Biochemist: What surface of the target, a CBS domain-containing protein from Cupriavidus, does this nanobody cover?

Target: MGRLTTNTDEARHVLKITQGMPLFGIVLIRMKDGTVLDGVIRRSDIRHRAASETDQAPAGYSASFTVETRARELVTIDVLDVHAVANAWSEFKGEYARLGMVSIADLPPPSANGWSTARWK

Starting nanobody: QVQLVESGGGLVQPGGSLRLSCVASGFTSSEDFMNWFRQAPGKEREFVAGVTSGGSATYYADSVKGRFTVSRDDAKNTVYLQMNSLKPEDTGVYYCKRLGFFTDDELWGQGTQVTVSS

The predicted pose of the binder on its target:
Amino acid sequence: MGRLTTNTDEARHVLKITQGMPLFGIVLIRMKDGTVLDGVIRRSDIRHRAASETDQAPAGYSASFTVETRARELVTIDVLDVHAVANAWSEFKGEYARLGMVSIADLPPPSANGWSTARWK
Amino acid sequence: QVQLVESGGGLVQPGGSLRLSCVASGFTSSEDFMNWFRQAPGKEREFVAGVTSGGSATYYADSVKGRFTVSRDDAKNTVYLQMNSLKPEDTGVYYCKRLGFFTDDELWGQGTQVTVSS
Repeated sequence: MGRLTTNTDEARHVLKITQGMPLFGIVLIRMKDGTVLDGVIRRSDIRHRAASETDQAPAGYSASFTVETRARELVTIDVLDVHAVANAWSEFKGEYARLGMVSIADLPPPSANGWSTARWK
Repeated sequence: QVQLVESGGGLVQPGGSLRLSCVASGFTSSEDFMNWFRQAPGKEREFVAGVTSGGSATYYADSVKGRFTVSRDDAKNTVYLQMNSLKPEDTGVYYCKRLGFFTDDELWGQGTQVTVSS
């Protein structure tokens, strides 16, 4: 599970990354530490907590994704560790289909506009 | 103003070599993943090779592994595709593509023709 954001800049970052992340398909992910990985999205966990006057707690978000790499490893990534993400379906669909990890004939990934603010819970 | 321009295509015999170049202008490509695709007549464009920002990772279609090498020269804002051991099935128009993070709009070059024929 992703860490809860602690300020407006972190919350804006989580929203920006999740806005660009497709719900299904293949992504390239550049981490803040400079590493890059590609994988098939297998899970996502995006949660938000409303501000609470009783607890004097600000609103916050936590987001994480699990991707399966071409080495068949499941990697769970905290969005706060992500620098950027790109939809890489066109680049990798052939290789991932050959590996049996996706089907080219099924669903194309949604466009970046397939994300909306109403989908963040 | 923002564009990608491919060059280096041509006619070559089977077993020959070519080096394609893709020059980016109007933006700095060093932060983007830069890719090569190709399209044979009557076929869909297919991924050939790609290189991540900073050159830390390269990716190849199975049909070109061991024969093609993608690289970048960030000082020249240029991506290269070295194609060795060319086969007739490598014939097609080769396109450079920018895979930009957080963008819906893909940026493609106009393409350069590669023809492998005896």

Structural biologist: It covers strands bearing the target's Leu28, Val36 and Ala84 to Ala86, plus a helical stretch around Glu91. Numbering is sequential along each chain, without antibody conventions. All structures and binding effects here are computed, and none has been tested experimentally.

Biochemist: Each round mutates the parent, the best nanobody so far. What about Y59H with F101I?

Structural biologist: Tyr59 in CDR2 rests on the target's Leu28, and Phe101 in CDR3 on its Ala84 and Val85. The pair is predicted to weaken binding. No reliable pose emerges, though smaller side chains plausibly cover these nonpolar spots less well.

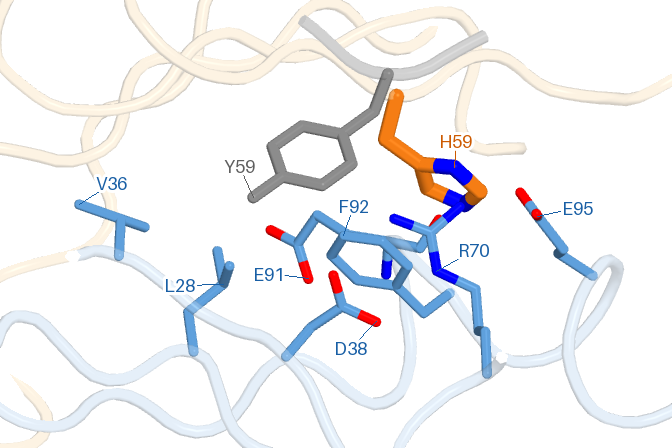
Y59H near target Leu28 and Phe92, with old side chains gray, new ones orange and target residues blue. Dashes in these pictures mark polar contacts in a single prediction; the text follows the consensus of the predictions, so the two can differ.

Biochemist: And F33N, F101L, F102W and D104S?

Structural biologist: Phe33 in CDR1 touches the target's Leu28 and Val36. In CDR3, Phe101 meets target Ala84 and Val85, Phe102 meets Lys16, Ile17 and Ala84, and Asp104 grazes Ser111 and Asn113. Predicted affinity falls. The placement is uncertain, so no single mutation can be blamed.

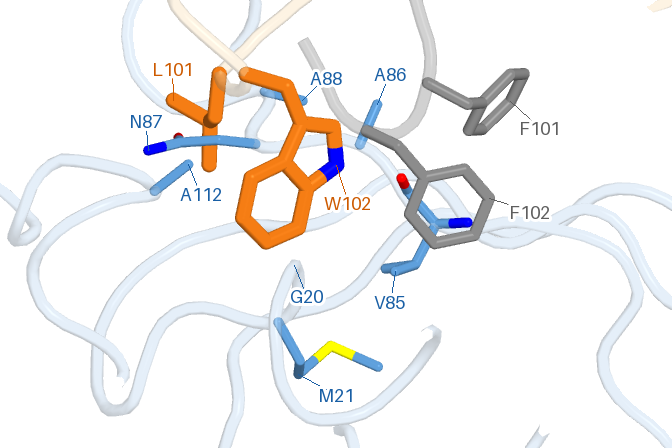
F101L and F102W, overlaid on the parent's pose, near target Val85 and Ala86.

Biochemist: What does F33V with L99T do?

Structural biologist: Phe33 lies against the target's Leu28 and Val36, and CDR3's Leu99 against its Ala86. The variant is inferior by the score. It has no dependable pose, but both replacements offer less nonpolar surface, which may matter.

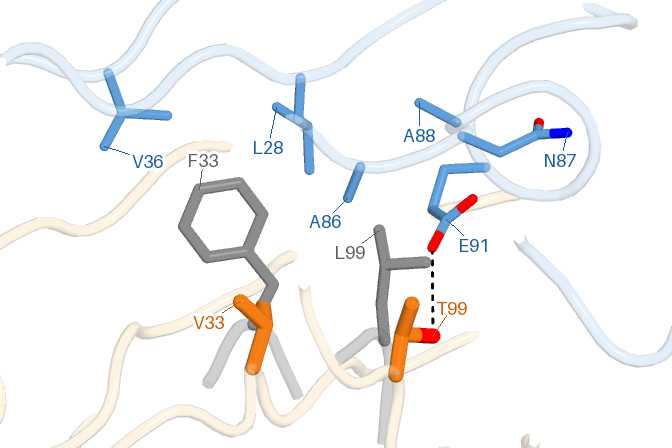
L99T and F33V near target Leu28, Val36 and Ala86.

Biochemist: Next, F33T, Y59K, F101Y and F102G?

Structural biologist: The first two rings share the target's Leu28, and the other two its Ala84. The predicted effect is negative. The model cannot place this nanobody confidently, perhaps because three aromatic rings disappear together.

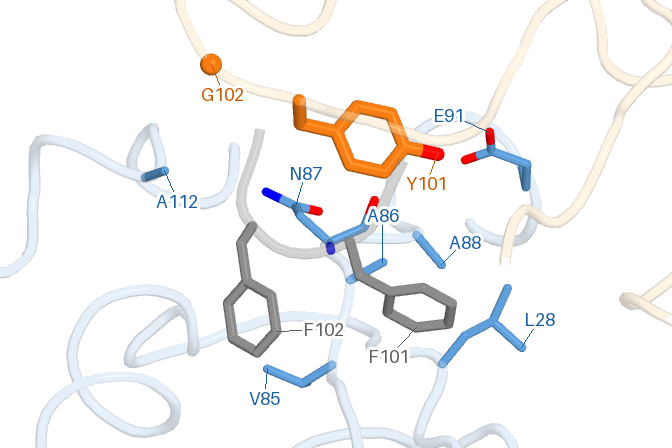
F101Y and F102G, overlaid on the parent's pose, near target Val85 and Ala86.

Biochemist: How does T52V fare alone?

Structural biologist: Thr52 in CDR2 sits against the target's Val36. This mutation is predicted to strengthen binding greatly, giving a new parent. Val52 only brushes target Leu28, Arg30 and Val36, but the binder's Phe33 gains Glu91 and Phe92, and its Phe101 gains Leu28. Exchanging a hydroxyl for a methyl beside nonpolar residues may let the whole face settle better.

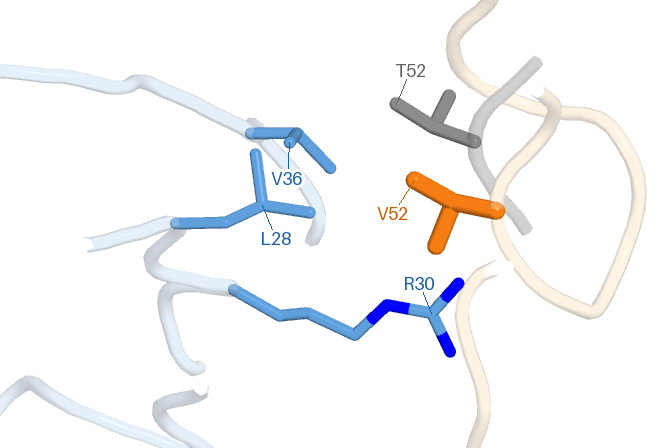
T52V near target Leu28, Arg30 and Val36.

Biochemist: Now E31S, F33W, S53A and Y59W?

Structural biologist: The target's Arg30 forms a salt bridge with CDR1's Glu31 and hydrogen bonds with CDR2's Ser53. Phe33 and Tyr59 both touch target Leu28 and Phe92. Predicted affinity falls sharply, with no trustworthy pose. Removing two side-chain partners of Arg30 while enlarging two rings could be too disruptive.

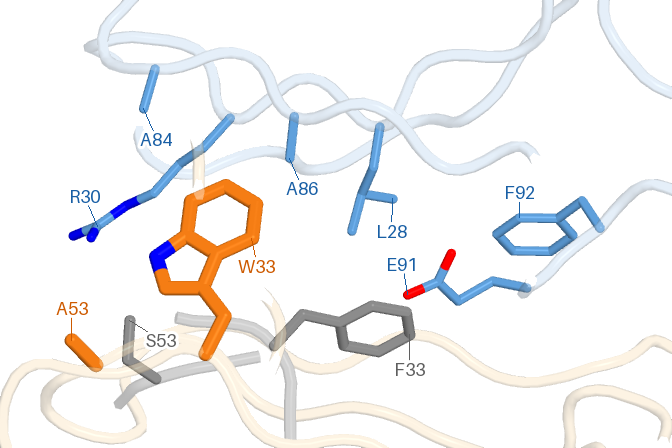
F33W and S53A near target Leu28, Arg30 and Phe92.

Biochemist: What about F33I, V52I, Y59H and F101K?

Structural biologist: All four positions border the target's Leu28, Val52 only lightly, and Phe101 also covers target Ala84 to Ala86. The set is far inferior by the score. Its geometry is unresolved, although lysine's charge would probably suit that nonpolar patch poorly.

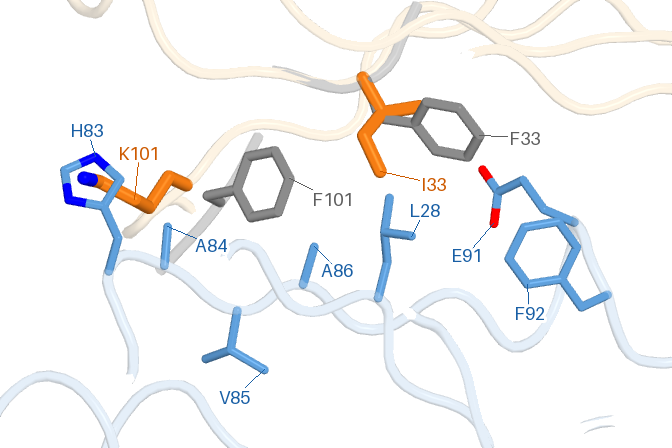
F101K and F33I, overlaid on the parent's pose, near target Leu28 and Ala84.

Biochemist: And V52T with L99Q?

Structural biologist: Val52 skims the target's Leu28, Arg30 and Val36, while Leu99 contacts its Ala86. Together they are predicted to diminish binding. Thr52 keeps those light contacts, and Gln99 lies against target Asn87 instead. Undoing the earlier valine gain is a likely cause, with glutamine's share unknown.

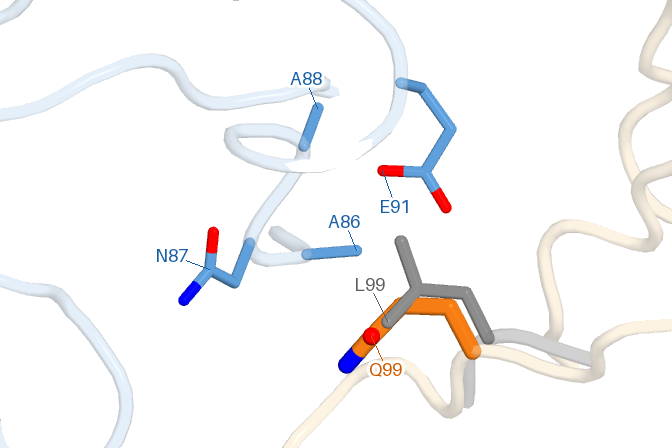
L99Q near target Ala86 and Asn87.

Biochemist: What happens with G55T and A57T?

Structural biologist: In CDR2, Gly55 has no lasting contact and Ala57 touches the target's Val36. The predicted effect is positive, and both mutations join the parent. Both threonines meet Val36, perhaps covering it more fully. The binder's Tyr59 gains target Asp38 and its Phe101 gains Arg30, though Ser53 loses a hydrogen bond to that arginine.

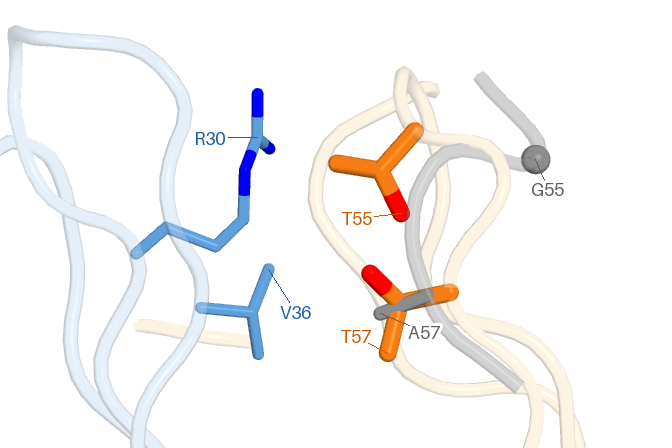
A57T and G55T near target Arg30 and Val36.

Biochemist: Then F33I, L99R, G100I and F102I?

Structural biologist: Phe33 contacts the target's Leu28, Glu91 and Phe92. Leu99 and, faintly, Gly100 meet target Ala86. Phe102 touches target Lys16, Ile17 and Ala84, with a backbone hydrogen bond to Val85. The predicted effect is strongly negative. Without a credible pose, I can only suspect lost rings or a crowded CDR3.

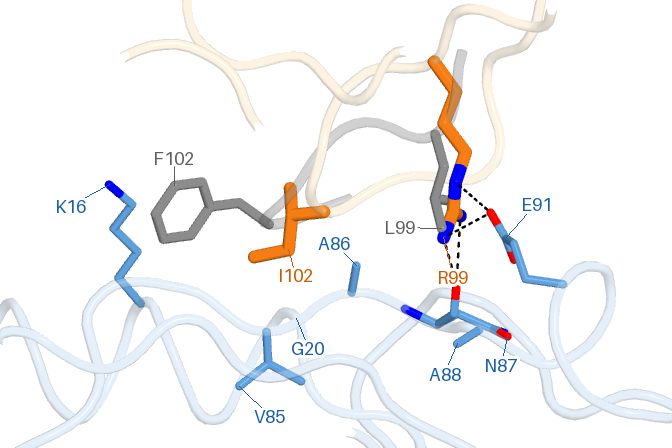
F102I and L99R near target Lys16, Val85 and Ala86.

Biochemist: What does F33W do by itself?

Structural biologist: Phe33 spans the target's Leu28, Glu91 and Phe92. Tryptophan is predicted to weaken binding. It keeps those contacts and adds target Ala88, while the binder's Tyr59 loses Asp38. The larger ring may nudge its neighbors, but the contacts don't clearly explain the loss.

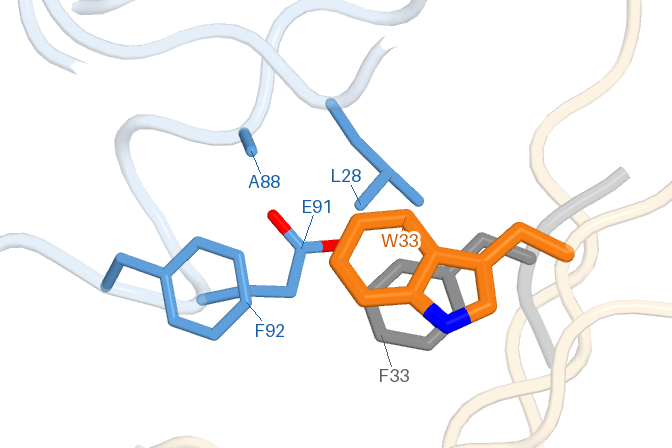
F33W near target Leu28, Ala88, Glu91 and Phe92.

Biochemist: How about G54Y, F101P, F102N and D104K?

Structural biologist: CDR2's Gly54 grazes the target's Arg30, and Asp104 its Asn87 and Ser111. Phe101 and Phe102 together cover target Lys16, Ile17, Leu28, Arg30 and Ala84 to Ala86. Predicted affinity drops steeply. Tyr54 and Lys104 find no stable partners, while Pro101 and Asn102 scarcely reach the target. The nanobody shifts, and its Glu31 loses target Arg30 and His83, plausibly because CDR3 no longer anchors it.

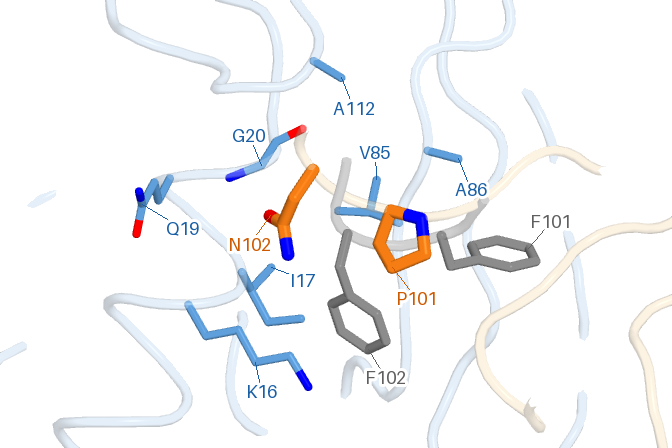
F101P and F102N near target Gln19, Gly20 and Val85.

Biochemist: And F33L, V52D, K97Y and F101V?

Structural biologist: Phe33 and Phe101 share the target's Leu28, Val52 now rests on its Arg30 and Val36, and CDR3's Lys97 forms a salt bridge with its Glu91. These are predicted to diminish binding greatly. No convincing pose results, but tyrosine cannot replace that bridge, and aspartate brings charge beside Val36.

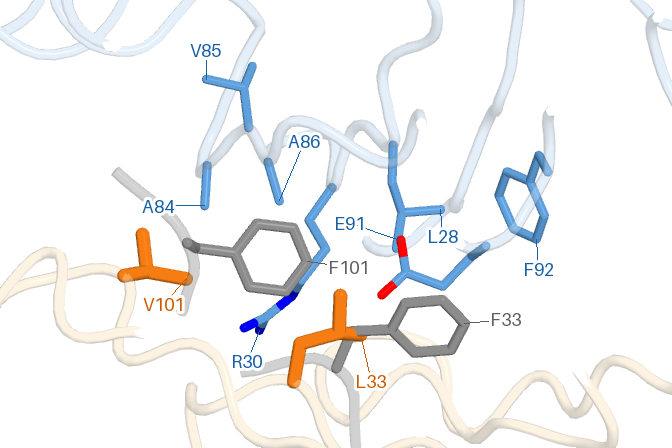
F101V and F33L, overlaid on the parent's pose, near target Leu28 and Ala84.

Biochemist: What of E31P, F33Y, N35V and S53T?

Structural biologist: Glu31 binds the target's Arg30 and His83, and Ser53 brushes Arg30. Phe33 touches target Leu28, Phe92 and Glu91, to which CDR1's Asn35 hydrogen bonds. By the score, this variant is far inferior. Its placement is unreliable, though proline and valine cannot supply those polar side-chain bonds.

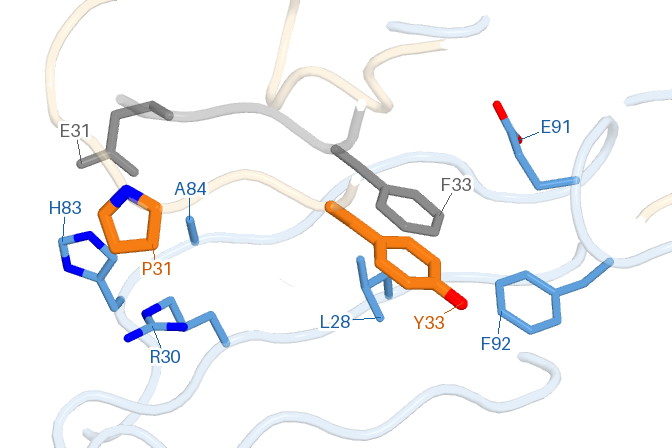
F33Y and E31P near target Arg30, His83 and Glu91.

Biochemist: Next, F33I, G54N, Y59E and F101L?

Structural biologist: The three rings surround the target's Leu28, Tyr59 also hydrogen bonds to its Asp38, and Gly54 skims its Arg30. Binding is predicted to weaken greatly, with no settled pose. Glutamate might repel Asp38, and all three rings are gone.

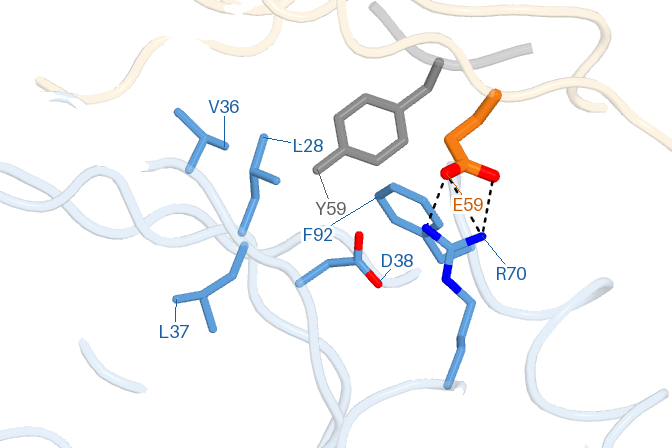
Y59E near target Leu28, Asp38 and Phe92.

Biochemist: What about E31D, F33W, L99Y and G100D?

Structural biologist: Glu31 holds the target's Arg30 and His83, Phe33 meets its Leu28, Glu91 and Phe92, and Leu99 and, lightly, Gly100 meet its Ala86. The combination is predicted to boost binding and becomes the parent. Asp31 keeps both bonds, Trp33 adds target Ala86 and Ala88, and Tyr99 retains Ala86 while hydrogen bonding to Val85's backbone. Asp100 has no persistent contact. The binder's Asp62 gains a salt bridge with target Arg98, though Thr55, Tyr59 and Phe101 each lose a contact. Since F33W alone scores lower, its value may depend on its companions, and none can be credited individually.

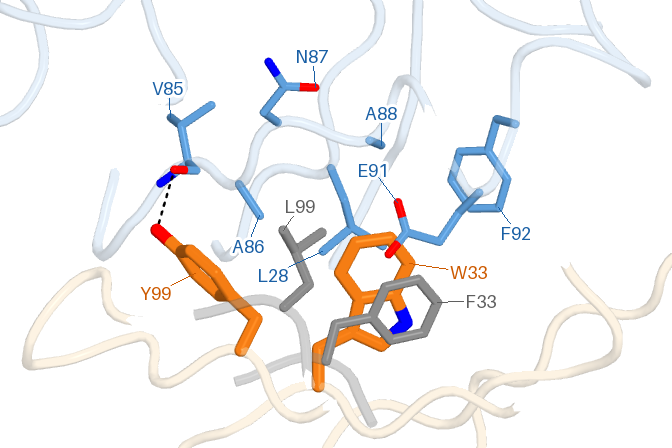
F33W and L99Y near target Leu28, Val85 and Ala86.

Biochemist: And F101N alone?

Structural biologist: Phe101 lies on the target's Leu28, Arg30 and Ala84. The predicted effect is negative. Asn101 just brushes target Lys16 and Ala84, and the pose shifts, moving the binder's Trp33 from Ala88, Glu91 and Phe92 toward Ile29 and Arg30. The phenyl ring probably helps seat the nanobody.

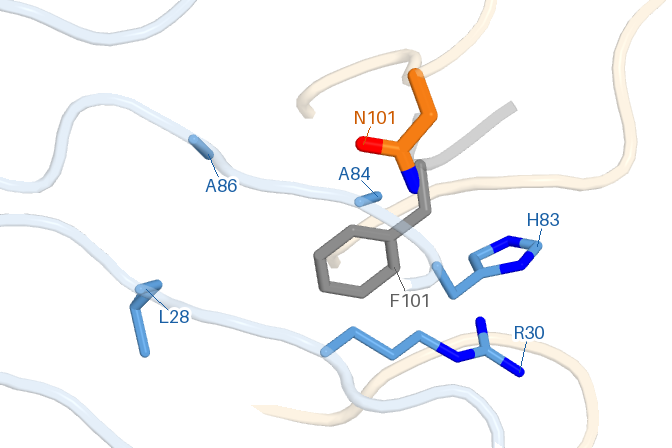
F101N near target Leu28, Arg30 and Ala84.

Biochemist: What does F102L do?

Structural biologist: Phe102 now hydrogen bonds to the target's Lys16 through its own backbone. Predicted affinity is essentially unchanged, so the parent stays. Leu102 keeps that bond, suggesting the ring matters little in this pose.

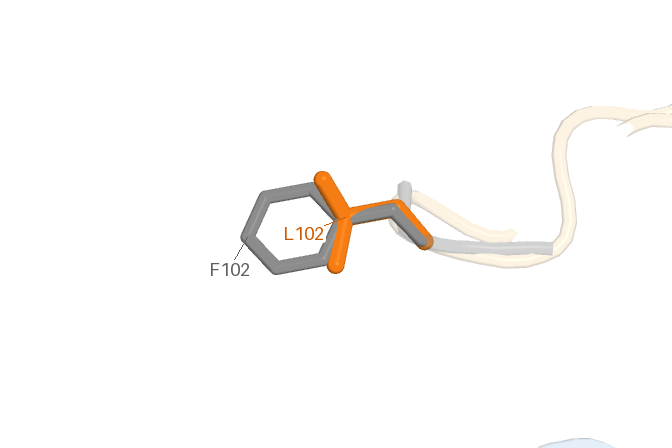
F102L, with no target residue close enough to be drawn.

Biochemist: Which design is best overall?

Structural biologist: The one carrying E31D, F33W, T52V, G55T, A57T, L99Y and G100D. It is far superior to the start by the score, with a confidently modeled interface.

Final nanobody: QVQLVESGGGLVQPGGSLRLSCVASGFTSSDDWMNWFRQAPGKEREFVAGVVSGTSTTYYADSVKGRFTVSRDDAKNTVYLQMNSLKPEDTGVYYCKRYDFFTDDELWGQGTQVTVSS

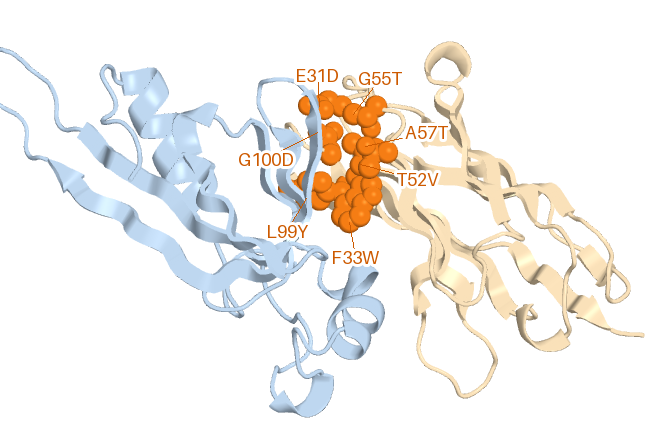
The final complex, with the target pale blue, the binder pale orange and side chains that differ from the start as orange spheres.

Biochemist: So what does this target want?

Structural biologist: The predictions favor aromatic rings at binder positions 33, 59 and 101 around the target's Leu28, with nonpolar Val52 alongside. Single mutations support Val52 and Phe101 most directly. Thr57 covers target Val36, and Tyr99 combines packing on Ala86 with a bond to Val85's backbone.

Polar partners complete the modeled interface: an acid at binder position 31 for target Arg30 and His83, and Asn35 and Lys97 for target Glu91. In the framework, Phe37 and Phe47 lie against that glutamate, while Glu44 and Asp62 pair with target Lys93 and Arg98. Position 102 tolerates leucine.

The predictions argue against threonine at 52, asparagine at 101 and tryptophan at 33 as a lone change. Stripping several rings or polar partners at once also scores poorly, though those rounds cannot say which loss matters most.